Researcher: The target is the phosphatase NudJ from Gammaproteobacteria: MPIADGRWAPHVTVATIVSNGNQVLLVSENIAGRTVLNQPAGHLEPGESLQQAALRETLEETGWEVELTGLVGIYQWTAPDGSAFQRFTFAARPLQQRHDGPLDAAIEQALWLAPELLAGHSGLRSPLVAHCVAQWQAGALYPLSVLEVVS

The starting minibinder is: QSDKQTANILYKLMLGDFEEAGGNLSRDQVAELFKKNFGVVHEEFVDAMYIAVKAAENGDFDYDFSNQ

Modelled complex:
């Protein structure tokens, strides 16, 4: 059934691969009693640019202030329940840890892991988690200027 | 973050495998499960997990990696 205005839309989300040496920043969360890993990630909110959402989610979920270095890619994925996602994944480097741990109660903790530990896809929030890291490792990186807020 | 915090998270990701195994795991079997889940073996994490696995087999399901 169409929505009242008749227009379908996906969830628009952002995620950030924060790297430092040979490690990437991840968050763990409990979903239905199971621990899962994800990049720091979340929905775009009203009034934000995509970059602002990426910085906000990373700070809220990990305590890290970061500098975005590029866009890794834009990924479409449909979850098993039929929910559609359009995920904008950024690359970043850490600047400063502002908090020791997450501010979001849904996040158990933030941690730095070698990206090789994601290759088995075990315990990942979605297939995008490892896919995005693999694309980034393969050199996918676009200038942030491809993302423009037109007012 | 400490290696103990990392080992605890990785252990939690493997809980389904440990439950399916049903007990009496050797260290080599824990290392095999680690490789199955993560594609590589990190001996220090396997060592920490093995202690937690053996504690759980003896009824200590609340083993706290941070106490070491």

Modeller: Every structure here, and every gain, loss or lack of change, is computed rather than measured.

Researcher: What does Ile9→Tyr/Asn37→Tyr do to the binder in the first round?

Modeller: It is expected to reduce affinity greatly. Ile9, in the binder's first helix, rests against the target's Gln109 and Leu111, while Asn37, in the second, hydrogen-bonds to the target's Ser122. With both tyrosines, the binder cannot be placed reliably. Added bulk may be responsible, but this round cannot say at which site.

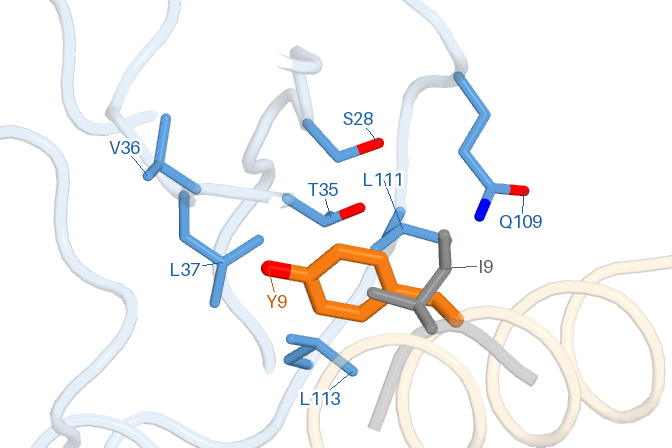
Ile9→Tyr near target Leu37, Gln109 and Leu111, with the old side chain gray, the new one orange and target residues blue. These views use one predicted model apiece and draw its polar contacts as dashes; only those that persist from model to model count as bonds in the text.

Researcher: What about Glu19→Ile/Val40→Leu?

Modeller: That pair is expected to reduce affinity, so the starting design remains the parent sequence. Glu19, in the first helix, only grazes the target's Arg34, and the loop residue Val40 grazes its Glu116 and Leu117. The variant's placement is uncertain, and such marginal contacts do not explain the loss.

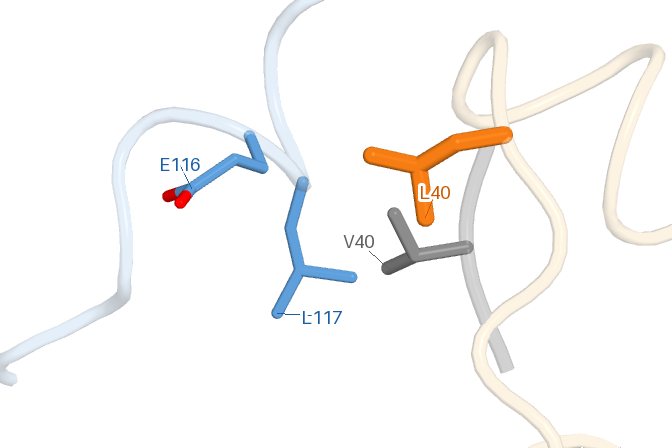
Val40→Leu beside target Glu116 and Leu117.

Researcher: And His42→Arg, in the same binder loop?

Modeller: Predicted affinity is essentially unchanged. Histidine brushes the target's Leu117, whereas arginine forms a salt bridge with its Glu116. An exposed charge pair may only repay the cost of shedding water and fixing a flexible side chain. The parent sequence keeps His42.

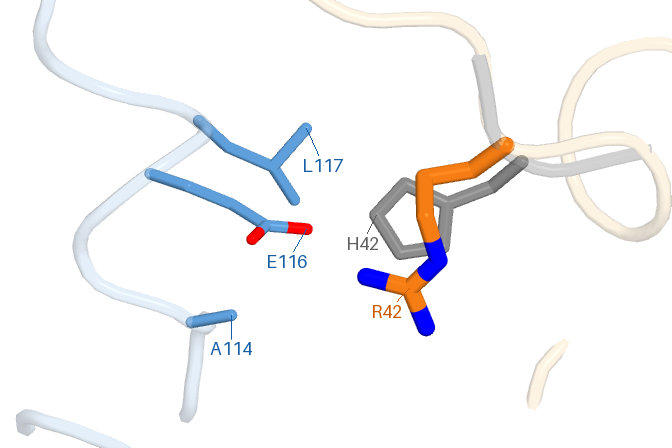
His42→Arg with target Ala114, Glu116 and Leu117.

Researcher: How does Phe45→Leu, in the third helix, fare?

Modeller: It is expected to enhance affinity and is carried forward. Phenylalanine has no consistent contact with the target, and leucine just reaches target Leu117. The binder's His42 also gains a hydrogen bond to target Glu116, so the benefit may be indirect, with the smaller side chain letting the neighbouring loop settle.

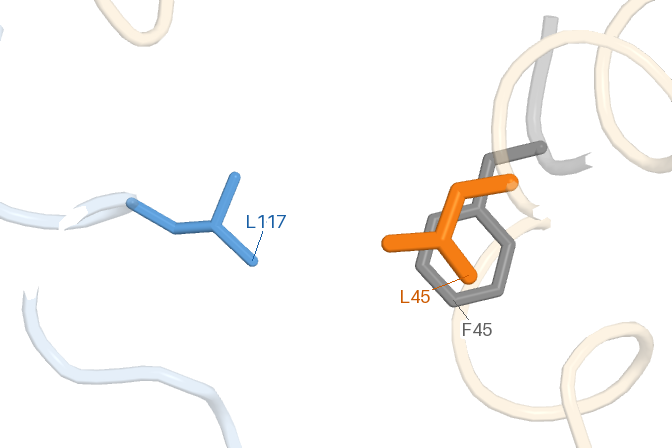
Phe45→Leu near target Leu117.

Researcher: What follows from Ile9→Leu on that new parent sequence?

Modeller: Affinity is expected to stay about level, and Ile9 is retained. Leucine keeps the contact with target Leu111 and trades Gln109 for Leu37, while the binder's Phe38 picks up target Ser122. These equally sized hydrophobic residues seem to serve similarly against the target's strands.

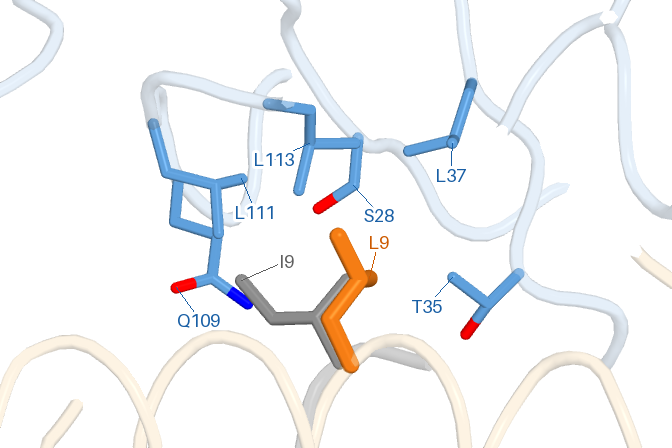
Ile9→Leu among target Leu37, Gln109 and Leu111.

Researcher: And Asn37→Leu?

Modeller: A large reduction in affinity is expected. Leucine is close to asparagine in size, but its side chain cannot make the hydrogen bond to target Ser122, and no dependable bound arrangement emerges. It plausibly removes a polar anchor on this target loop without supplying a substitute.

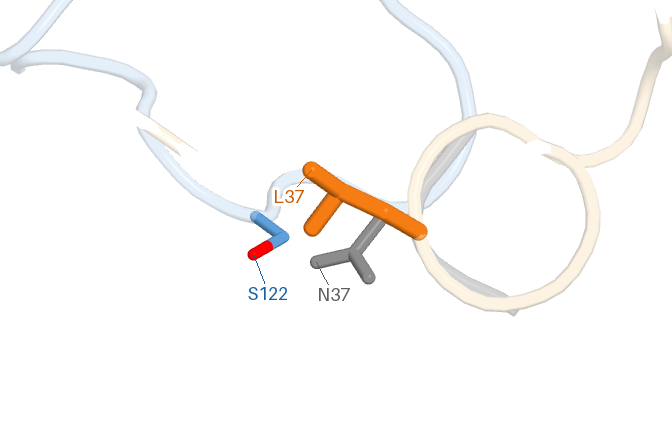
Asn37→Leu beside target Ser122.

Researcher: What does Asn37→Tyr do by itself?

Modeller: It is expected to enhance affinity greatly, and it joins the parent sequence. In place of the bond to Ser122, tyrosine lays its ring against the target's His121 and hydrogen-bonds to the backbone of its Gly123. The binder's Phe38 now meets His121 too. A ring tipped with a hydroxyl appears to give this loop both packing and a polar partner. That points to Tyr9 as the likely problem in the first round, although the background differs at position 45.

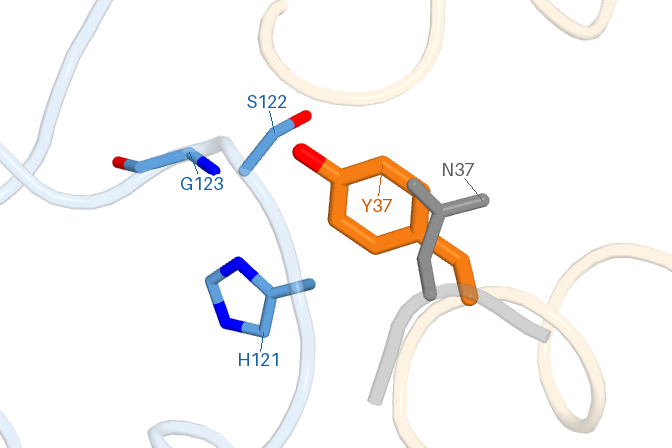
Asn37→Tyr with target His121, Ser122 and Gly123.

Researcher: How about Phe34→Tyr, also in the second helix?

Modeller: This mutation is expected to reduce affinity, so Phe34 stays. Either ring lies against the target's Leu117, leaving the contacts with no explanation to offer. Perhaps the added hydroxyl sits in a nonpolar spot without a partner.

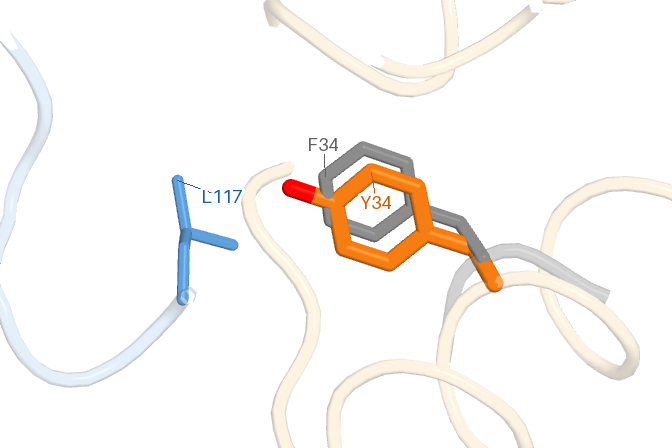
Phe34→Tyr beside target Leu117.

Researcher: What happens with Ile9→Met/Phe38→Val?

Modeller: Expected affinity falls sharply, and the binder docks differently. In the parent sequence, Ile9 touches the target's Ser28, Gln109 and Leu111, and Phe38, in the second helix, touches its Leu117 and His121. Methionine instead meets target Thr35, Val36 and Leu37, and valine meets Leu113. Losing the ring while lengthening residue 9 may unseat the binder, but the two effects cannot be separated.

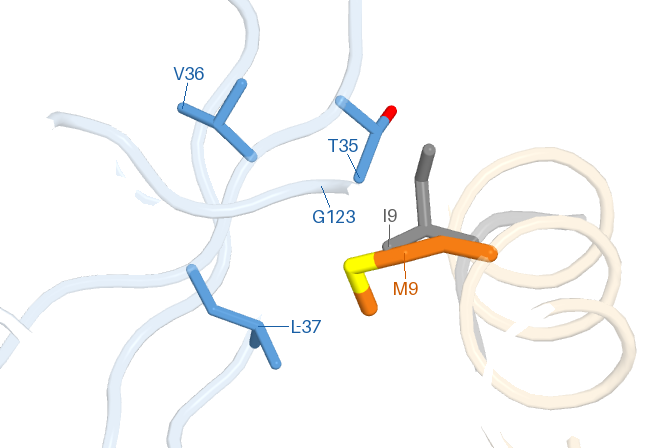
Ile9→Met, with the old binder laid onto the new pose, near target Thr35, Val36, Leu37 and Gly123.

Researcher: And Thr6→Val/Ile9→Val, both in the first helix?

Modeller: Together they are expected to enhance affinity, and both enter the parent sequence. Residue 6 skims the target's Leu111, Trp112 and Leu113 before and after. Val9 holds on to target Gln109 and Leu111 but gives up Ser28. Swapping a hydroxyl for a methyl at 6 and trimming a carbon at 9 may suit these largely hydrophobic strands, though neither mutation can be credited alone.

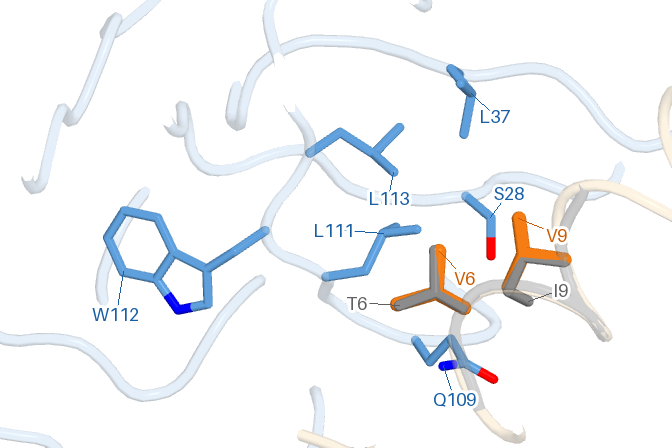
Thr6→Val/Ile9→Val facing target Ser28, Gln109, Leu111, Trp112 and Leu113.

Researcher: What about Leu13→Arg, further along that helix?

Modeller: It is expected to reduce affinity severely. Leu13 nestles against the target's Thr35, Val36 and Leu37, and with arginine there is no trustworthy docked structure. A long, charged side chain is probably hard to bury against this mostly nonpolar strand.

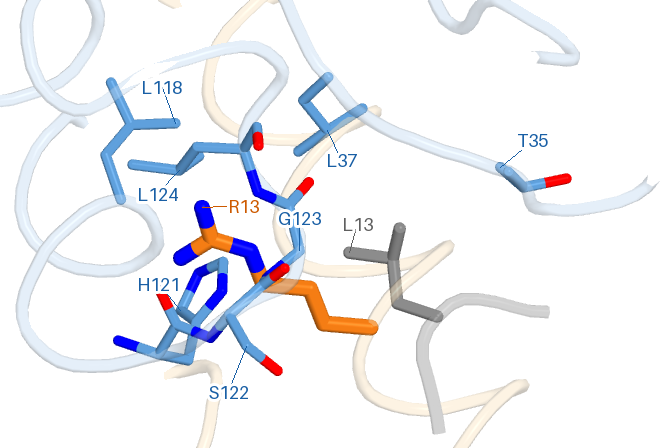
Leu13→Arg, with the variant laid onto the earlier design's pose, near target Thr35, Leu37 and Gly123.

Researcher: How does Val40→His turn out?

Modeller: Predicted affinity drops, and valine is kept. In the current parent sequence, this loop residue leans on the target's Glu116, and histidine does the same. The contacts therefore do not account for the difference.

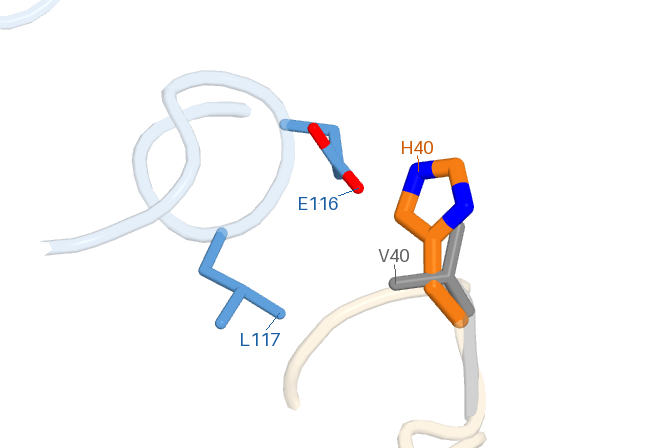
Val40→His next to target Glu116 and Leu117.

Researcher: What does the reversal Tyr37→Asn do now?

Modeller: It is expected to reduce affinity. Asparagine recovers its hydrogen bond to target Ser122, but the bond to the Gly123 backbone disappears, and binder residues 37 and 38 both lose target His121. This supports the idea that tyrosine helps by engaging more of the loop.

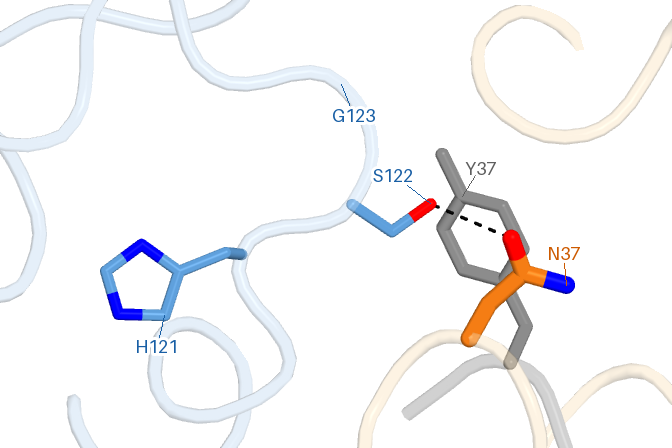
Tyr37→Asn with target His121, Ser122 and Gly123.

Researcher: And Val6→Thr/Tyr37→Arg?

Modeller: A steep loss of affinity is expected. Arginine only skirts the target's His121, Ser122 and Gly123, lacking tyrosine's packing and backbone bond, and Thr6 retains just a faint contact with target Leu113. Elsewhere, binder Leu13 gains target Gly123, but binder Leu10 and His42 stop packing against target Leu113 and Glu116, respectively. The lost tyrosine likely contributes, though the shares of the two mutations are unknown.

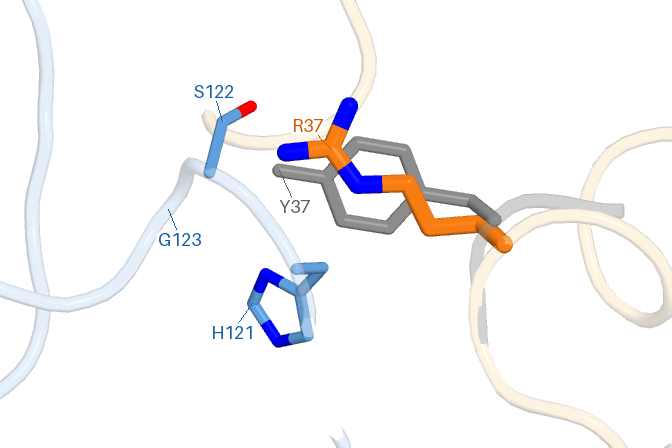
Tyr37→Arg near target His121, Ser122 and Gly123.

Researcher: What comes of Phe38→Trp?

Modeller: Tryptophan is expected to reduce affinity greatly. It still reaches the target's Leu117 but loses phenylalanine's contact with His121, and the binder's His42 no longer rests against target Glu116 or Leu117. The larger ring system may crowd the site and displace the adjacent binder loop.

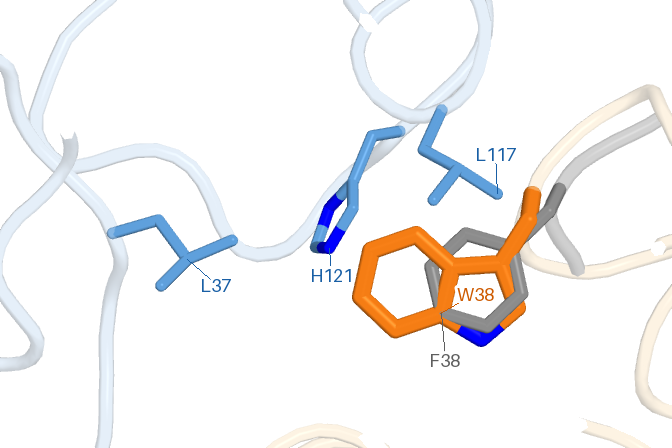
Phe38→Trp among target Leu37, Leu117 and His121.

Researcher: And Val9→His?

Modeller: Expected affinity is far lower, so Val9 remains. Valine fits against the target's Gln109 and Leu111, whereas the histidine variant has no well-defined position on the target. Taken with the tyrosine round, this suggests the site accommodates compact aliphatic side chains more readily than rings.

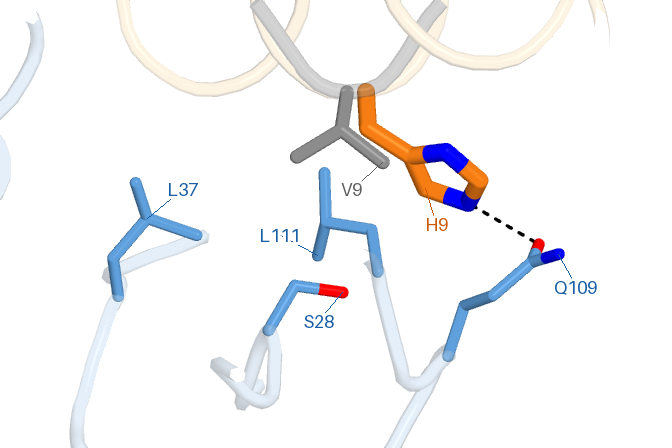
Val9→His near target Ser28, Leu37, Gln109 and Leu111.

Researcher: What about Leu13→Ile/Tyr37→Asn?

Modeller: No appreciable change in affinity is expected, and the parent sequence stands. Ile13 keeps the target's Thr35 and Leu37, loses Val36 and adds Ser122 and Gly123. Asn37 replaces tyrosine's contacts with side-chain and backbone hydrogen bonds to target Ser122. Binder Val6 settles against target Leu111, while binder Phe38 loses target His121. Since Tyr37→Asn alone lowers predicted affinity, Ile13 appears to compensate, perhaps by reaching the same loop. Its effect alongside Tyr37 is untested.

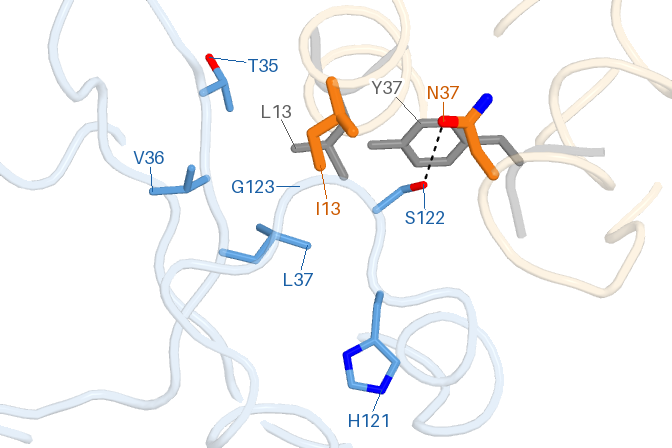
Leu13→Ile/Tyr37→Asn with target Thr35, Val36, Leu37, His121, Ser122 and Gly123.

Researcher: Which design is best overall?

Modeller: The one carrying Thr6→Val/Ile9→Val/Asn37→Tyr/Phe45→Leu, a combination expected to enhance affinity greatly over the start, with a confidently modelled interface. Its sequence is: QSDKQVANVLYKLMLGDFEEAGGNLSRDQVAELFKKYFGVVHEELVDAMYIAVKAAENGDFDYDFSNQ

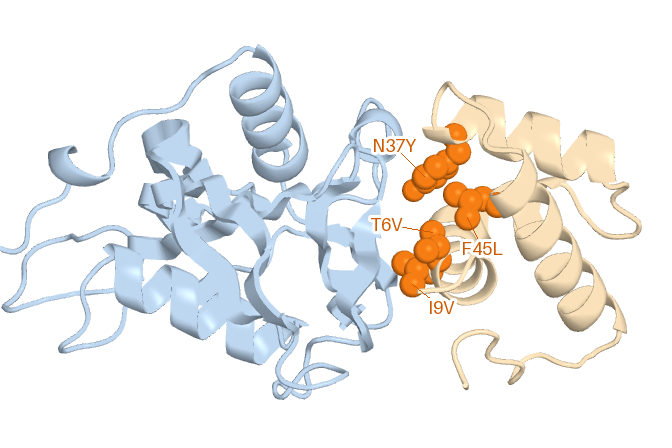
The whole final complex, with the target pale blue, the binder pale orange and side chains that differ from the start as orange spheres.

Researcher: So what does this target want from a binder?

Modeller: The predictions favor compact hydrophobic side chains where the first helix meets the target's strands: Val9 against Gln109 and Leu111, Leu10 against Leu113, and Leu13 against Thr35, Val36 and Leu37. Valines at 6 and 9 are favored as a pair. Binder Gln1 bonds to the backbone of target Trp112 and binder Lys12 touches target Thr35, though they, like Leu10, are never varied.

On the second helix, they favor phenylalanines at 34 and 38 around the target's Leu117, and tyrosine at 37 for its His121 and Gly123 backbone, with Asn37 plus Ile13 a comparable alternative. Binder Val40 and His42 cover target Glu116, apparently helped by leucine at 45, and a salt bridge from position 42 brings no evident gain.

They disfavor rings at binder position 9, arginine at 13, tyrosine at 34, leucine at 37, tryptophan at 38 and histidine at 40. Close fit, with a hydrogen bond to the target's loop, seems to count for more than added bulk or charge.